A nanobody against a Ponticaulis thioesterase

How does a binder cover an oily patch of protein that has charges scattered around it? The site on this thioesterase from Ponticaulis poses that problem, mixing hydrophobic side chains from helices and strands with acidic and basic ones. The binder is a nanobody, a single antibody domain with three variable loops, CDR1 to CDR3. All structures and shifts in binding described here come from computation, not experiment.

The target sequence: MADNDILSFEMILTALREEAADCFTDPVLVTIDFSKIADVDPKGGEAKVQRLKSSRRVAFLKAELYQEDALIFSAKAVFKARAGLE

The starting nanobody: QVQLQESGGGLVQAGGSLRLSCAASGSTTSVSLMGWYRQAPGKQREFVAISFDGFEIVAGSVKGRFTISRDNAKNTVYLQMNSLEPEDTAVYYCNVVLNYRGYWGQGTQVTVSA

Predicted complex (target, then binder):
């Protein structure tokens, strides 16, 4: 019925998109790598996002999903700004 | 309540292509995440691809061969599978997330013969 992986993907992607939107007006996802740490129900968990590197045009983000203070899922993603003139 | 209707599975020879479709109905709102998982006999269910808010992610094992796409007007997700290999043989499950709940289709069999 409920699937821990798919909900974890949504929670991580939501957090990453919100952080990318703080970096750029129109972020474009370039790459993403997910890592599953534990098979745990993520409902009620907390996603934390960290900027590993960023500039006006490119952001390297890391998202970590915690349940009860234990890391259960993570991702590293690269976003770029849409060129605006292209 | 959400209902998922999968189609497009079947038997294909190695090197061939298939396109899977999954339409979500029963809800008047767009679903947030749609994707595909697969399960081969005797194996655990495996992530294949997801589509989320314009972002498209595929598993590394199928990158370059499989493409996920989505038609939001129809609440339908597609999986284009090219250069199929016997190792791709599995039941492919459509899934969606709506209001923090996951919903699964009944699965469609994909069989790739040598």
């Amino acid at each position: 019925m409920a699937d821990n992986d798919i909900l974890s993907f949504e929670m991580i992607l939501t957090a990453l998109r919100e952080e990318a939107a703080d970096c750029f007006t129109d972020p474009v996802l370039v790459t993403i790598d997910f890592s599953k740490i534990a098979d745990v129900d993520p409902k009620g968990g907390e996603a934390k996002v960290q900027r590993l590197k960023s500039s006006r045009r490119v952001a390297f983000l890391k998202a970590e999903l915690y349940q009860e203070d234990a890391l259960i899922f993570s991702a590293k993603a690269v976003f770029k700004a849409r060129a605006g003139l292209e | 309540q959400v209902q998922l209707q999968e189609s497009g599975g079947g038997l294909v020879q190695a090197g061939g292509s298939l396109r899977l479709s999954c339409a979500a109905s029963g809800s008047t709102t767009s679903v947030s995440l749609m994707g595909w998982y697969r399960q081969a006999p005797g194996k655990q269910r495996e992530f294949v691809a997801i589509s989320f808010d314009g972002f498209e992610i595929v598993a590394g094992s199928v990158k370059g061969r499989f493409t996920i796409s989505r038609d939001n007007a129809k609440n339908t997700v597609y999986l284009q599978m090219n250069s199929l290999e016997p190792e791709d043989t599995a039941v492919y499950y459509c899934n969606v997330v709506l209001n923090y709940r996951g919903y699964w289709g009944q699965g469609t069999q994909v069989t790739v013969s040598a």

Residues are numbered sequentially along each chain, not by an antibody scheme.

What happens when the binder's CDR2 takes the change phenylalanine 55 to tyrosine? The starting design has no reliable placement on the target, so Phe55 has no known partners. The variant is predicted to bind more weakly and is set aside. Its placement is also uncertain, leaving no contacts to explain the result.

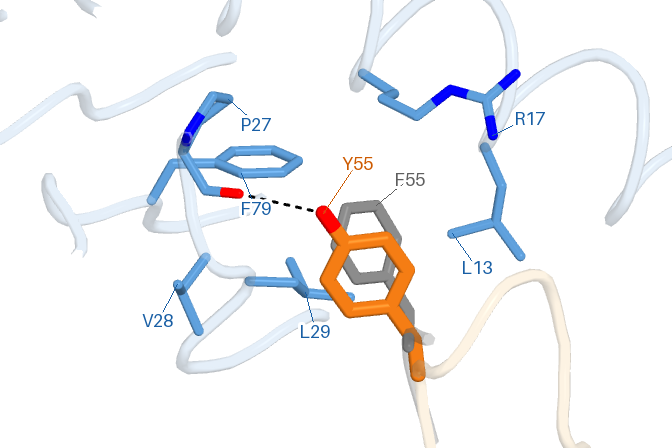
Phenylalanine 55 to tyrosine near target Leu13, Arg17, Pro27, Leu29 and Phe79, with the old side chain gray, the new one orange and target residues blue. Here and below, any dashes link polar atoms that lie close in one sampled model; the text goes by what most predictions agree on, which may be fewer bonds.

How does the starting design respond to phenylalanine 52 to valine in CDR2, together with tyrosine 100 to aspartate in CDR3? Neither original ring has contacts that can be trusted. Predicted affinity falls, and the pair is dropped. The model still finds no settled position, so the cause is unclear.

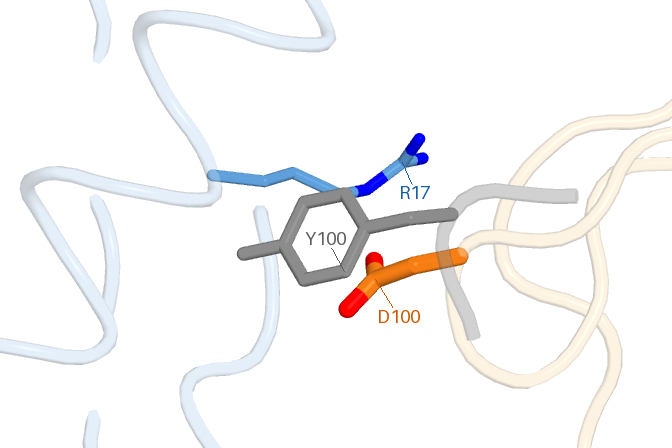
Tyrosine 100 to aspartate near target Arg17, with the old binder overlaid on the variant's pose.

What about serine 32 to valine in CDR1, along with phenylalanine 52 to valine and phenylalanine 55 to glycine? Again, the old residues have no established partners. The combination is expected to hurt, so the starting design stays. Removing two rings takes away hydrophobic surface, but without a dependable pose that explanation is a guess.

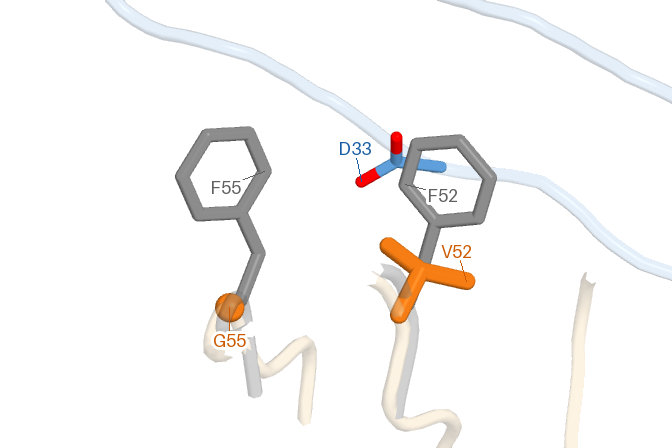
Phenylalanine 52 to valine and phenylalanine 55 to glycine near target Asp33, with the old binder overlaid on the variant's pose.

What does tyrosine 100 to lysine do on its own? The binder's Tyr100 has no defined contacts. The modelled interaction gets stronger, and this variant becomes the best design so far. The nanobody now has a credible position, although Lys100 only grazes the target's Leu7 and Lys43. A positive charge may suit the acidic helix nearby, but such light contact does not explain the gain.

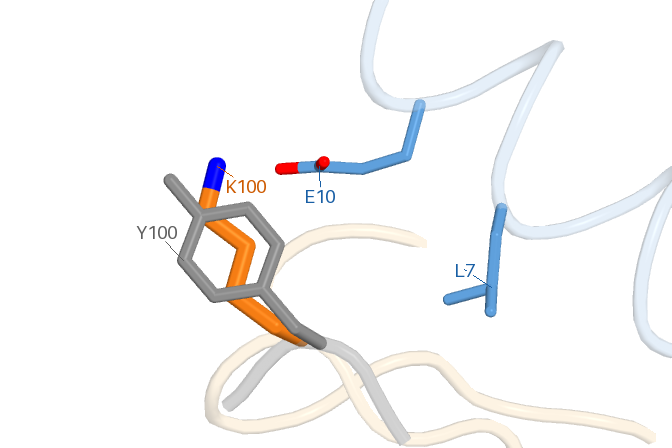
Tyrosine 100 to lysine beside target Leu7 and Glu10.

What follows from leucine 33 to glycine, isoleucine 57 to glutamine and lysine 100 to threonine? In CDR1, Leu33 rests on the target's Phe9 and Glu10. In CDR2, Ile57 lies against target Leu13, Leu29 and Ile32, while Lys100 brushes target Leu7 and Lys43. Predicted affinity falls sharply, and the changes are discarded. The model can no longer place the binder with confidence. Giving up two hydrophobic side chains is a plausible cause, though the lysine goes at the same time.

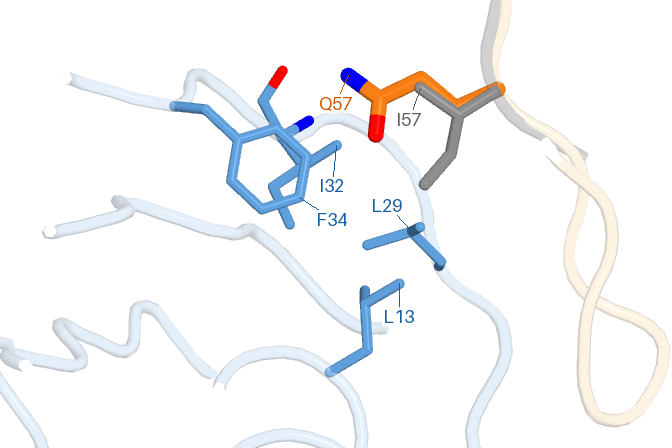
Isoleucine 57 to glutamine among target Leu13, Leu29, Ile32 and Phe34, with the variant overlaid on the earlier pose.

How does valine 97 to leucine fare in CDR3? Val97 sits against Ile6, Leu7 and Glu10 on the target's helix. The change is computed to be favorable and is carried forward. Leu97 has the same partners, and its extra length probably fits them more snugly. CDR2 adjusts too: Asp53 gains a backbone hydrogen bond to target Arg17, Phe55 reaches target Leu13, and Phe52 leaves target Thr14.

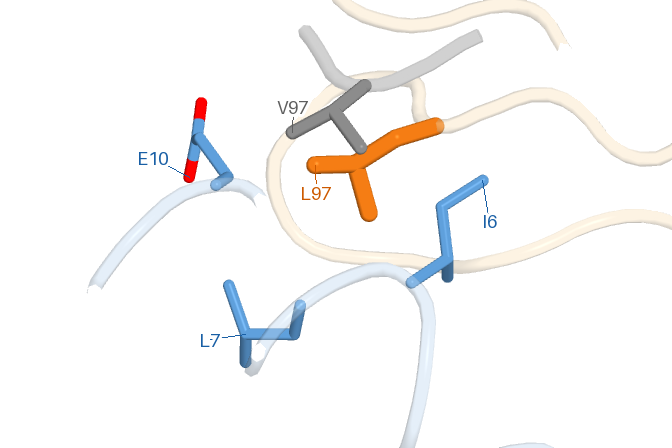
Valine 97 to leucine against target Ile6, Leu7 and Glu10.

What comes of pairing aspartate 53 to glycine with phenylalanine 55 to tyrosine? Besides its backbone hydrogen bond, Asp53 forms a salt bridge, a pairing of opposite charges, with target Arg17. Phe55 nestles among target Leu13, Arg17, Leu29 and Phe79. The modelled interaction gets weaker, and neither change is kept. Gly53 hardly reaches Arg17. Tyr55 hydrogen bonds to the backbone of target Pro27 but loses Leu13, and the binder's Ile57 loses target Phe34. Emptying position 53 may be the cost, but the changes are not separated here.

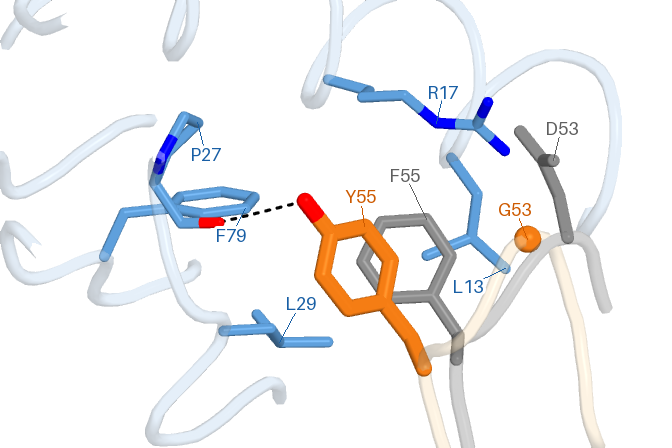
Aspartate 53 to glycine and phenylalanine 55 to tyrosine near target Leu13, Arg17, Pro27, Leu29 and Phe79.

What is the effect of threonine 29 to aspartate in CDR1 with glycine 102 to valine in CDR3? Thr29 makes no lasting contact, and Gly102 only skims target Ile6. This variant is predicted to bind more tightly and becomes the best design so far. Asp29 stays clear of the target, whereas Val102 presses on its Asp3 and Ile6. The binder's framework residues Tyr37 and Trp104 also close on Ile6. Better burial of that isoleucine is a likely reason, although neither change is tested alone.

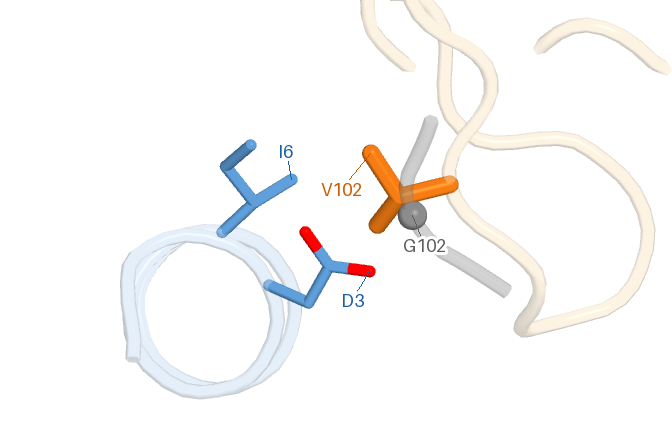
Glycine 102 to valine beside target Asp3 and Ile6.

Where do phenylalanine 55 to methionine and leucine 97 to tyrosine lead? Phe55 touches target Leu13, Arg17, Leu29 and Phe79, and Leu97 covers target Ile6, Leu7 and Glu10. The pair is computed to be strongly unfavorable and is dropped. Met55 loses Arg17, while Tyr97 keeps the leucine's partners. A flat ring may suit the arginine better than a flexible chain does, or tyrosine may be too bulky against the helix.

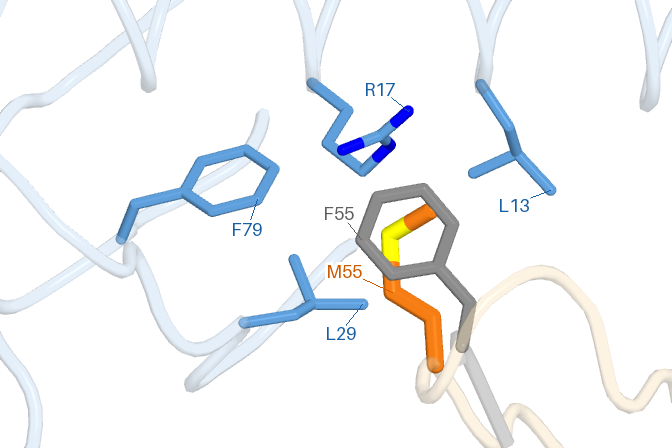
Phenylalanine 55 to methionine among target Leu13, Arg17, Leu29 and Phe79.

And leucine 97 to alanine with valine 102 to proline? Leu97 spans target Ile6, Leu7 and Glu10, and Val102 meets target Asp3 and Ile6. The modelled interaction gets much weaker, so both old residues stay. Ala97 reaches only Ile6, and Pro102 trades Ile6 for Leu7. A few contacts appear elsewhere, but the binder's Tyr37 loses Ile6 and its Phe55 loses target Leu13. The helix probably ends up less well covered, and proline may also bend the loop.

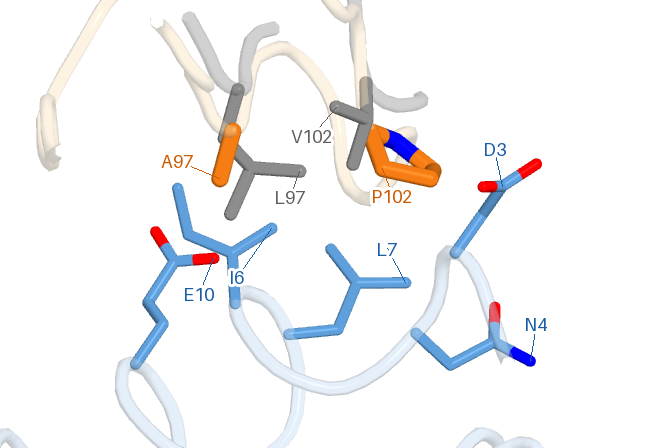
Leucine 97 to alanine and valine 102 to proline near target Asp3, Asn4, Ile6, Leu7 and Glu10.

How do isoleucine 50 to phenylalanine, phenylalanine 52 to isoleucine and leucine 97 to isoleucine turn out? In CDR2, Ile50 contacts target Phe9, and Phe52 contacts target Glu10 and Leu13. Leu97 lies on target Ile6, Leu7 and Glu10. Predicted affinity falls, and the set is not kept. Both new isoleucines retain the old partners, and Phe50 adds target Leu13 and Phe34, while the binder's Ile57 loses Phe34 and its Leu33 loses Glu10. All three remain hydrophobic, which suggests that shape matters too.

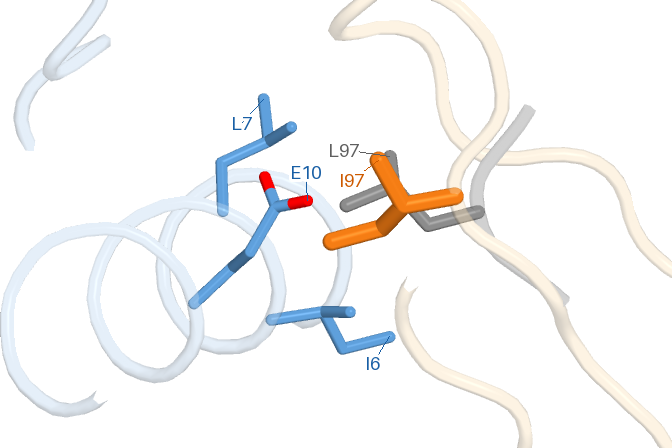
Leucine 97 to isoleucine against target Ile6, Leu7 and Glu10.

What does phenylalanine 55 to tyrosine do alone in the best design so far? Phe55 sits among target Leu13, Arg17, Leu29 and Phe79. Predicted affinity is about the same, and the phenylalanine stays. Tyr55 keeps those partners except Leu13 and shows no hydrogen bond to target Pro27. The binder's Phe52 gains target Thr14, while Asp53 loses its backbone hydrogen bond and Ile57 loses target Phe34. Here either ring seems to serve.

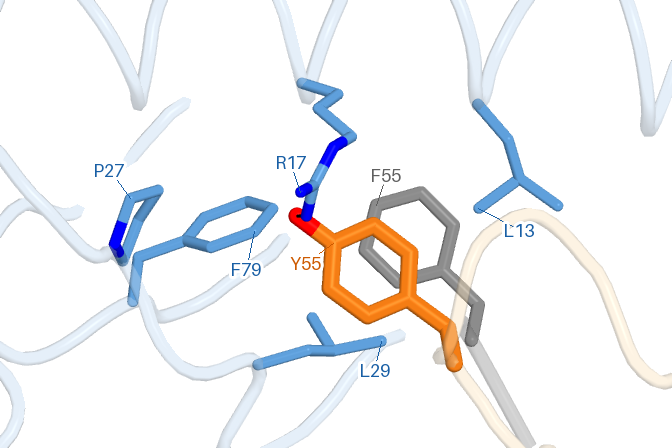
Phenylalanine 55 to tyrosine near target Leu13, Arg17, Pro27, Leu29 and Phe79.

What about isoleucine 57 to aspartate? Ile57 fits against target Leu13, Leu29, Ile32 and Phe34. The variant is predicted to bind far more weakly and is discarded. No trustworthy pose remains. This single change points to position 57 as an anchor, probably because a charge there must shed its water among oily side chains that offer it no partner.

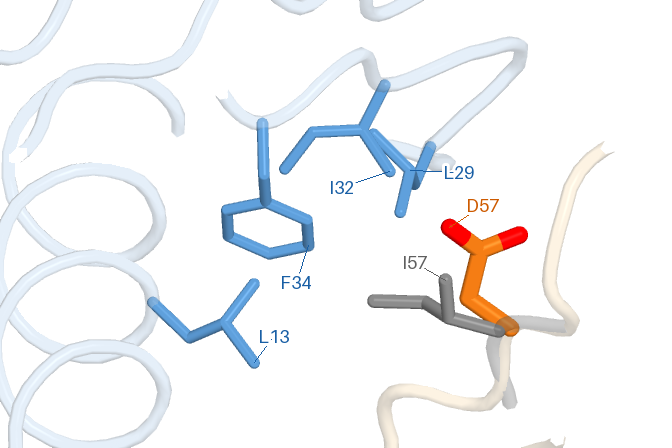
Isoleucine 57 to aspartate among target Leu13, Leu29, Ile32 and Phe34, with the variant overlaid on the earlier pose.

What results from serine 32 to threonine, phenylalanine 55 to tyrosine and asparagine 95 to phenylalanine? Ser32 has no persistent partner, Phe55 touches target Leu13, Arg17, Leu29 and Phe79, and Asn95 in CDR3 meets target Ile6. Predicted affinity rises, and all three changes are carried forward. Thr32 remains out of contact, Tyr55 exchanges Leu13 for a hydrogen bond to the backbone of target Pro27, and Phe95 leans on Ile6. Since the tyrosine alone makes little difference, a hydrophobic ring replacing a polar amide beside Ile6 is a reasonable, unproven explanation.

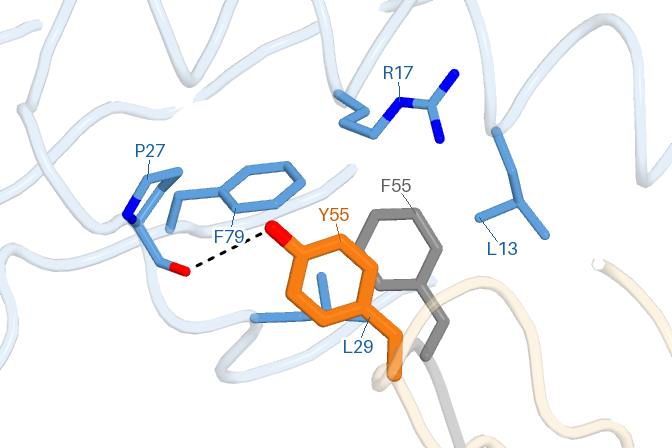
Phenylalanine 55 to tyrosine, one of this variant's changes, near target Leu13, Arg17, Pro27, Leu29 and Phe79.

How does the design respond to aspartate 53 to tryptophan? Asp53 lies against target Arg17 and forms a salt bridge with it. The modelled interaction is essentially unchanged, and the aspartate stays. Trp53 also rests on Arg17, so the salt bridge appears replaceable, perhaps because an aromatic ring is another good partner for a positive charge.

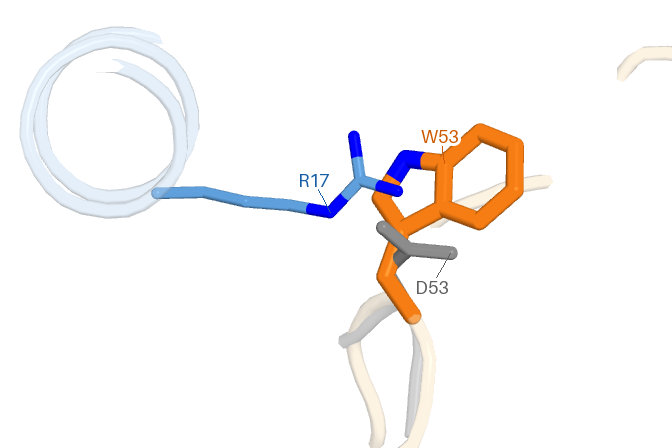
Aspartate 53 to tryptophan beside target Arg17.

What do isoleucine 57 to threonine and valine 102 to asparagine bring? Ile57 contacts target Leu13, Leu29, Ile32 and Phe34, and Val102 contacts target Asp3 and Ile6. The pair is expected to hurt and is not kept. Asn102 holds both partners and adds hydrogen bonds to the side chain and backbone of Asp3, but Thr57 retains only Ile32. The new bonds probably cannot repay the lost hydrophobic packing.

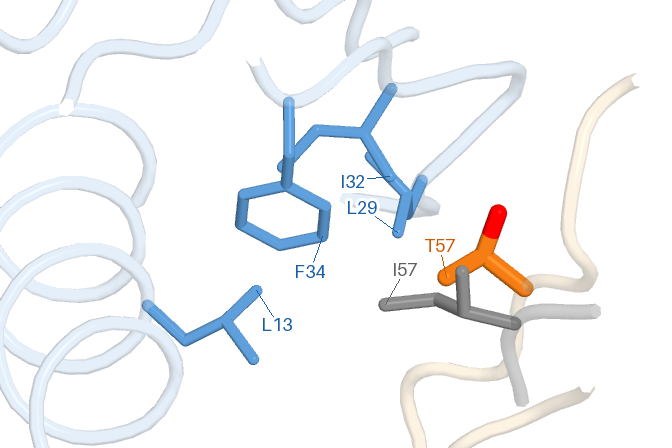
Isoleucine 57 to threonine near target Leu13, Leu29, Ile32 and Phe34.

Which design comes out best overall? It is the one carrying Asp29, Thr32, Tyr55, Phe95, Leu97, Lys100 and Val102. It is predicted to bind far more tightly than the start, with a confidently modelled interface.

Its sequence: QVQLQESGGGLVQAGGSLRLSCAASGSTDSVTLMGWYRQAPGKQREFVAISFDGYEIVAGSVKGRFTISRDNAKNTVYLQMNSLEPEDTAVYYCFVLLNKRVYWGQGTQVTVSA

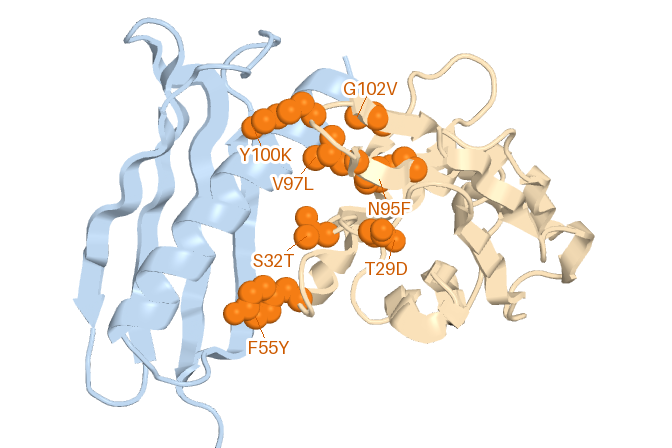
The final complex, with the target pale blue, the binder pale orange and side chains that differ from the start as orange spheres.

So what does this target want from a binder? The predictions favor hydrophobic cover in two places. Around the target's Ile6 and Leu7, they favor leucine at binder position 97, supported by Phe95, Val102 and the framework's Tyr37 and Trp104. Over target Leu13, Leu29, Ile32 and Phe34, they favor isoleucine at 57, with phenylalanine or tyrosine at 55 reaching toward target Phe79. Between these areas, the binder's Phe47 and Ile50 cover target Phe9, and Phe52 lies on Leu13. Target Arg17 accepts aspartate or tryptophan at binder position 53, and lysine is preferred to tyrosine at 100 for reasons that remain unclear.

Above all, the predictions argue against a negative charge at binder position 57. Other polar residues there, glycine at 53, methionine at 55, and alanine, tyrosine or isoleucine at 97 also call for caution, though each is seen only alongside other changes.